# Minibinder mutations against a peptidase inhibitor family I36 protein

The target was a peptidase inhibitor family I36 protein from Amycolatopsis.

Target sequence: MISVALTTAAVGTALTFAASPAFAVGSCASGNFCLFENNDFNRGNTNHWLDLRADDYDLRNNYWYDGNGNQTDDSIDNETSSVKNRIGCNVMLYQDVGGTGAKTKSISNTDDGFLANNAIGDNRLSAVDICTKD

Starting binder sequence: QSLPEFMQTPEYNRRLGEYMMAQARLRTGGGDDENDPDVYELLSEAEKEEIFQQLLAMLAAELAAQ

Co-folded model of the target and the binder:
């Protein structure tokens, strides 16, 4: 029983299934680019998340959802520490609103548990280009 | 302060990132140059969970000592 749940988490998509409560810590359902406020996909921490499906060049007016699926009044701008890419294409992450400044490419079907290791840096994400041509 | 309460703080998030990355470097022999791939992604989910439980034990001990 317990090992089955841990095995599901080990595939790098958080606690899916079987299949995934949409609000499980670190989950990222197919078809989404998933943002997590905290390192390692919110492991053991407040579950603040946002799933994106389209370009957003101004994250200042986007707000975290909590572990109950309620939208908070906490803006996600400059607060993302980790991401999961399940959108089926590459995504470009930009430091500045409008898609400028330091950037980091998230490869399709990969995870990045610590944006601090990337050119964009921790808590610096302000724009996202889904299915980037770059 | 209880461990569950501490885990909801920004300091916990900093401790989590610091510890998990340090352990990933130790377990993979990493710590190479800045262009190395993210060594954390080389760990299995079971290894990540093991490291996480070690961190929780450390934090619990630190909080109990206060």

All structures and binding outcomes here were computed predictions, and none was measured experimentally.

## 1. D38->G

With D38->G, in the binder's loop, predicted affinity was about the same as for the starting design, which remained the baseline. Glycine removed a negative charge near target D112 and made no lasting contact itself. Neither that relief nor a new hydrogen bond from binder N13 to target S81 brought a clear benefit.

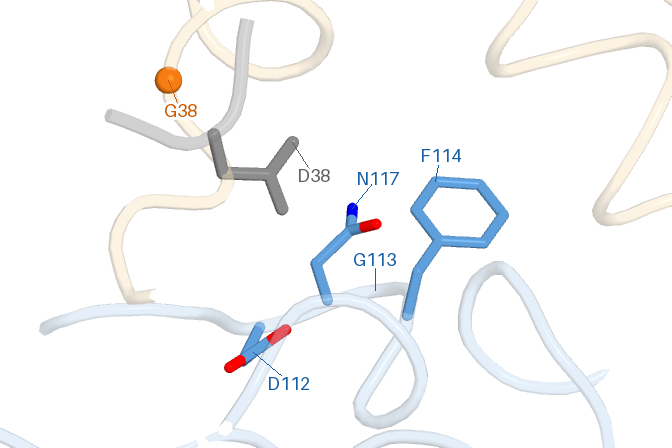
D38->G near target D112, G113, F114 and N117, with the old side chain in gray, the new residue in orange and target residues in blue. Throughout, dashed lines are the polar contacts of just the one model drawn; the text follows the consensus of the predictions, so the two can differ.

## 2. E45->K

The helix 3 mutant E45->K was predicted to bind worse and was dropped. E45 had formed a salt bridge with target R43, and with lysine the binder could not be placed reliably. The reversal probably turned an attraction to the arginine into a repulsion.

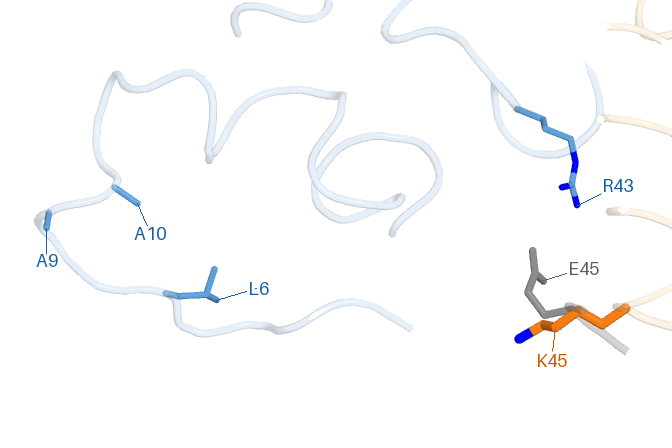
E45->K with target R43, L6, A9 and A10.

## 3. N13->K

Predicted affinity decreased sharply with N13->K in helix 2, so N13 stayed. The asparagine had rested against target N38 and exchanged hydrogen bonds with target N39, involving the backbone of each. The mutant's binding position was uncertain, suggesting that a long, charged side chain could not reproduce this close polar fit.

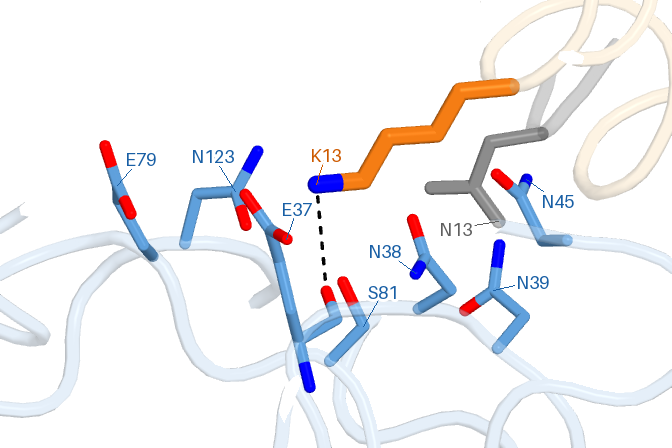
N13->K among target E37, N38, N39, N45, E79 and S81.

## 4. E41->M

The loop mutant E41->M scored level with the baseline and was not kept. E41 had lain against target D111, pairing two negative charges. Methionine removed that conflict but only grazed D111, so lost contact may have offset the relief. Binder N13 also gained a hydrogen bond to target S81.

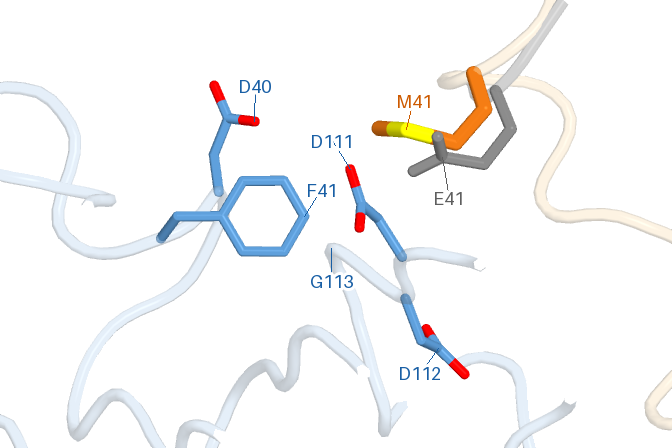
E41->M beside target D40, F41, D111, D112 and G113.

## 5. D38->R

D38->R left predicted affinity essentially unchanged, and the baseline stood. Arginine could in principle have paired with target D112, but it settled on no target residue. A new hydrogen bond from the backbone of binder M7 to target N45 made no evident difference.

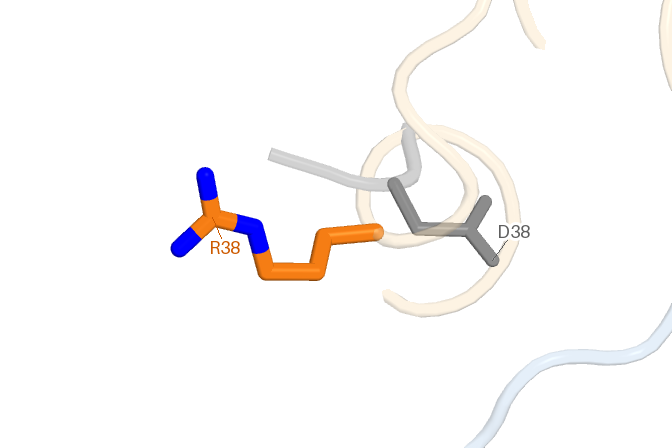
D38->R, with the old binder overlaid on the new pose and no target residue near enough to draw.

## 6. E41->L

E41->L scored below the baseline and was discarded. Leucine removed the like charge beside target D111, but the complex no longer had a well-defined arrangement. Since methionine had been tolerated, leucine's branched shape was a likelier cause than hydrophobicity alone.

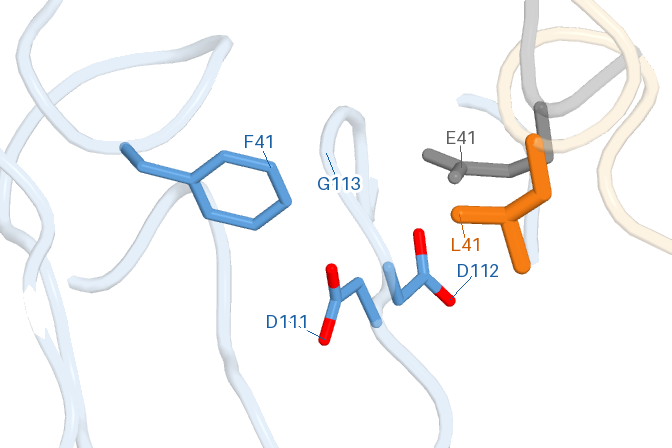
E41->L beside target F41, D111, D112 and G113.

## 7. F52->T

F52->T, in helix 3, was predicted to bind far worse and was rejected. The phenylalanine had leaned on target R43, and without it the binder found no dependable placement. An aromatic ring offers arginine a broad, flat surface, which the small, polar threonine presumably could not supply.

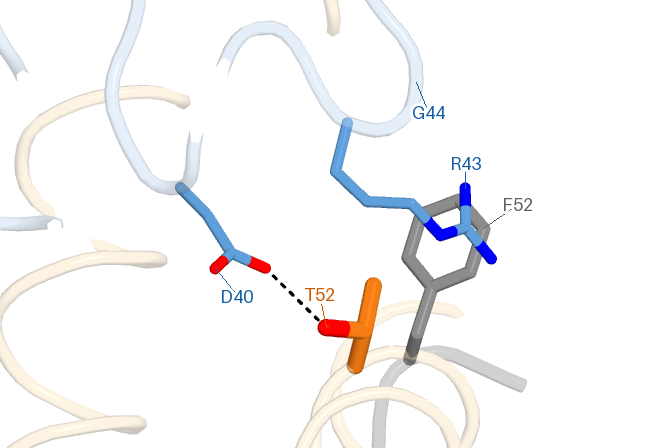
F52->T with target D40, R43 and G44.

## 8. E41->K

E41->K was predicted to bind about as well as the baseline and was not adopted. Lysine gave up the contact with target D111 and formed no salt bridge in its place. As at binder position 38, a positive charge near the target's acidic pair did not engage it.

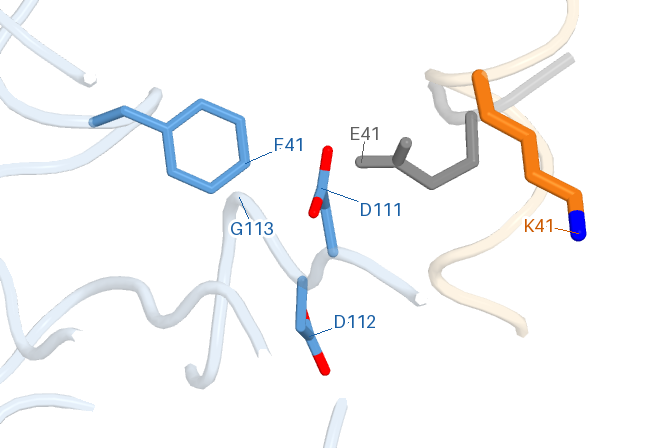
E41->K near target F41, D111, D112 and G113.

## 9. P10->K

Predicted affinity increased with P10->K in helix 2, and this mutant became the baseline. Neither residue touched the target consistently, so direct contacts did not explain the gain. Lysine may have suited the helix better, or added a longer-range attraction to the acidic target.

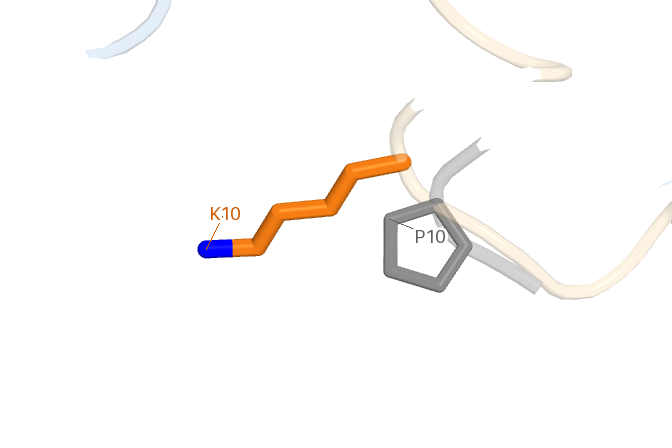
P10->K, with no target residue close enough to show.

## 10. E34->P

The loop mutant E34->P scored about the same as the new baseline and was set aside. Glutamate had brushed target N117, whereas proline sat against target N118. This small shift in contact, along with any stiffening of the loop, gave no net advantage.

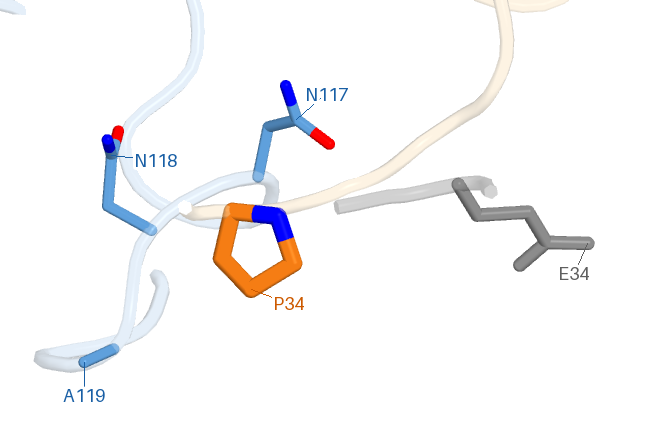
E34->P near target N117, N118 and A119, with the old binder overlaid on the new pose.

## 11. Q8->D

With Q8->D in helix 1, predicted affinity was much lower, and Q8 was retained. Glutamine had lain against target N45 and hydrogen-bonded to both the backbone and side chain of target T46. The mutant's placement was unreliable, plausibly because aspartate is shorter and its side chain cannot donate hydrogen bonds.

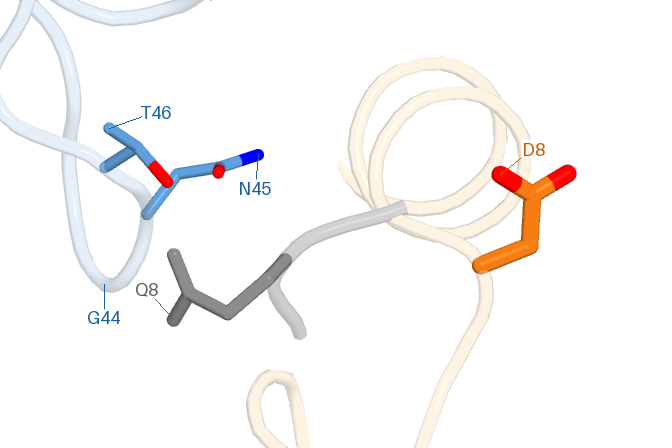
Q8->D with target G44, N45 and T46, the mutant overlaid on the earlier design's pose.

## 12. N13->H

N13->H scored far below the baseline and was dropped. In this baseline N13 nestled against target N38 and N39, with hydrogen bonds to N39 and S81. Histidine left the binding mode unresolved. Like lysine, it probably lacked the size and hydrogen-bonding geometry to replace the compact amide.

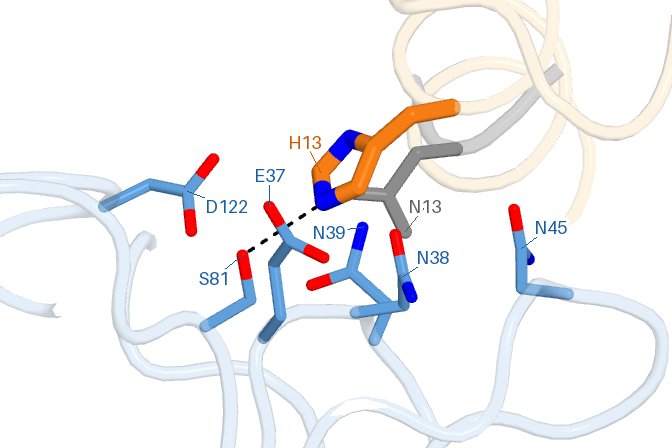
N13->H among target E37, N38, N39, N45, S81 and D122.

## 13. F52->V

F52->V caused a large decrease in predicted affinity and was not kept. With the ring that had covered target R43 gone, the binder again had no clear position. Nonpolar valine failed as polar threonine had, suggesting that the site needed the ring's reach or aromatic face.

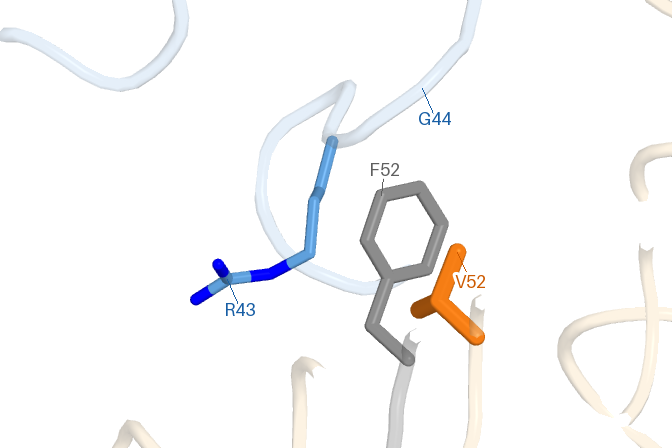
F52->V beside target R43 and G44.

## 14. L16->K/Q23->E/E34->P/D36->Q

The mutant L16->K/Q23->E/E34->P/D36->Q was predicted to bind better, and all four mutations entered the baseline. In helix 2, L16 had rested on target N39 and R43. K16 kept the N39 contact and added hydrogen bonds to target N45 and the backbones of N39 and R43, as suits an amine among carbonyl oxygens. Binder positions 23 (helix 2) and 36 (loop) had no persistent contact before or after, and P34 only skimmed target N117 and N118.

Elsewhere, binder Y12 moved its hydrogen bond from the backbone of target R43 to that of G44. Binder M20 met target D40, and binder E45 recovered a lapsed salt bridge with R43, while binder Q8 lost its hold on target N45 and the T46 backbone. K16 changed most visibly, but no mutant tested it alone, so the credit belonged to the set.

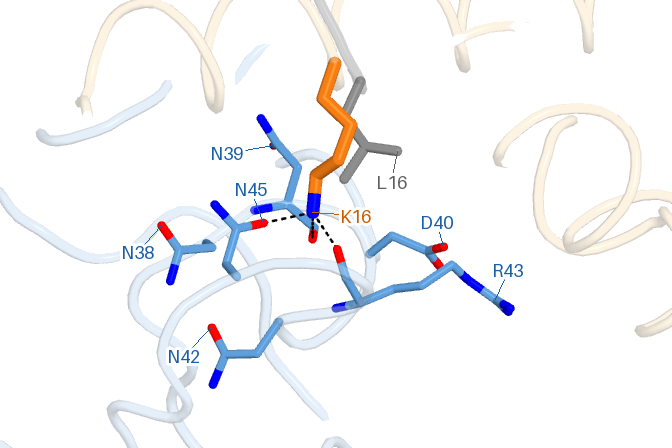
L16->K among target N38, N39, D40, N42, R43 and N45.

## 15. E41->D

Predicted affinity was lower with E41->D, so E41 stayed. Glutamate had contacted target F41 while lying near the like charges of target D40 and D111. Aspartate instead sat near target D112 and hydrogen-bonded to the G113 backbone, and binder D38 gained a hydrogen bond to target N117. These bonds apparently did not compensate for the shorter side chain's altered fit.

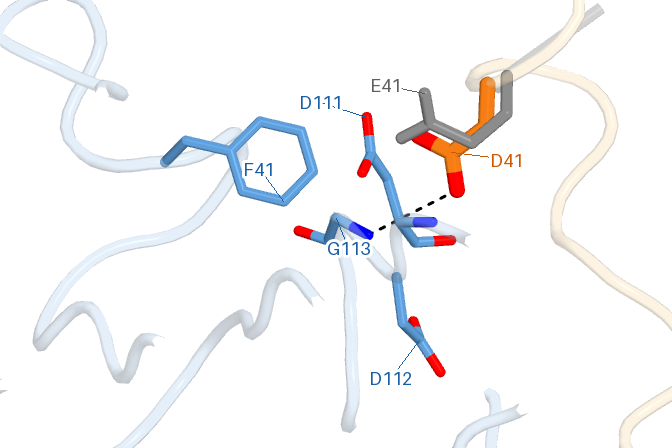
E41->D with target F41, D111, D112 and G113.

## 16. D38->S

D38->S was predicted to bind far better and became the baseline. Serine removed the negative charge near target D112 and made only light contact with target F114 and N117. Nearby, the backbones of binder D33 and Q36 gained hydrogen bonds to N117, and that of Q36 also to target N118. Glycine and arginine had removed the same charge without benefit, though in an earlier baseline. The gain therefore probably reflected how serine let this version of the loop settle onto the target.

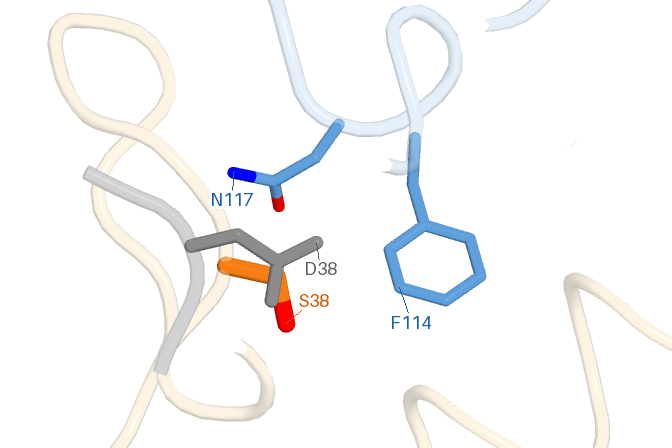
D38->S beside target F114 and N117.

## 17. P34->N

Predicted affinity decreased steeply with P34->N, which was rejected. The backbone of P34 had hydrogen-bonded to target N118, whereas asparagine made only glancing contact with N117 and N118. Binder D33 and Q36 lost their backbone bonds to N117, and binder Y12 no longer pressed against target G44. Asparagine may have favored a different loop shape.

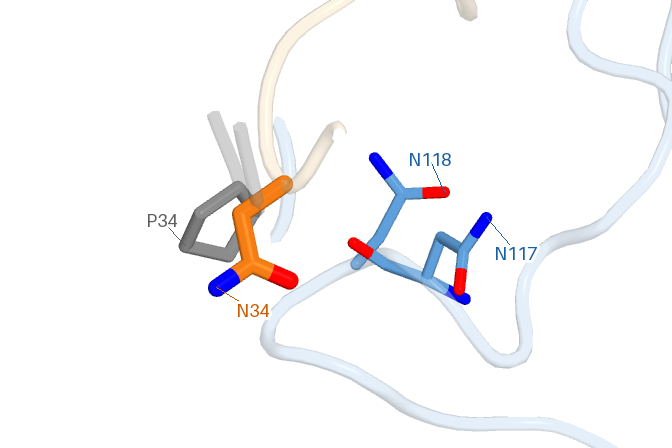
P34->N near target N117 and N118.

## 18. G31->E

The loop mutant G31->E scored above the baseline and replaced it. Neither residue held a contact with the target, although binder E41 was no longer close to the like charge of target D40. The contacts offered little explanation beyond that, but replacing glycine may have limited the loop's flexibility.

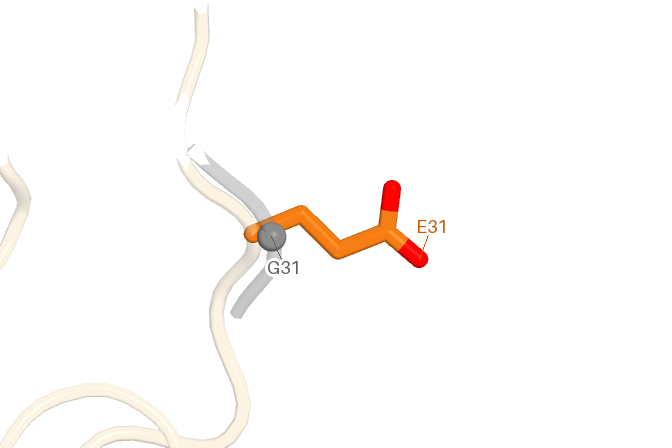
G31->E, with no target residue within drawing range.

## 19. P34->E

P34->E made no appreciable difference to predicted affinity, and P34 stayed. Glutamate preserved the backbone hydrogen bond to target N118, lay against N118 and A119, and added a bond between its backbone and that of A119. Binder E41 moved back near target D40, perhaps offsetting these gains. Proline's rigidity thus seemed dispensable here.

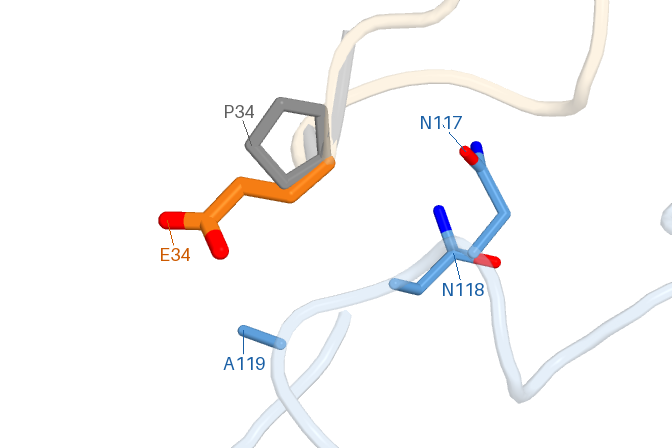
P34->E with target N117, N118 and A119.

## The resulting design and what the target favored

The best design came from mutant 18. It carried P10->K/L16->K/Q23->E/G31->E/E34->P/D36->Q/D38->S and was predicted to bind far better than the start, with a confidently modelled interface.

Final binder sequence: QSLPEFMQTKEYNRRKGEYMMAEARLRTGGEDDPNQPSVYELLSEAEKEEIFQQLLAMLAAELAAQ

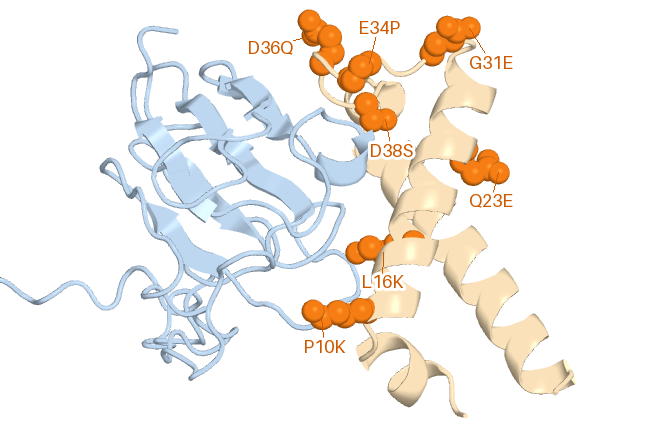
The whole final complex, with the target in pale blue, the binder in pale orange and side chains that differ from the start as orange spheres.

The predictions favored a close polar fit to the target loop from N38 to T46. That meant asparagine at binder position 13 for target N39 and S81, and glutamine at 8 for target T46. Binder Y12 and K16 added hydrogen bonds to the loop's backbone, though neither was tested alone. Target R43 was best served by an aromatic ring at binder position 52 and by the salt bridges of E45 and E49.

Binder M20, M21 and Y40, never mutated, covered target F114, and Y40 also hydrogen-bonded to target D40. Lysine was favored at binder position 10 and reached target E79 in the final complex. The binder's loop did best with its backbone bonded to target N117 and N118, with serine at 38, glutamate at 31, and proline or glutamate at 34.

On the binder, the predictions argued against lysine or histidine at 13, aspartate at 8, small branched residues at 52, lysine at 45, asparagine at 34, and leucine or aspartate at 41. Simply placing positive charges near target D111 and D112 brought no predicted gain.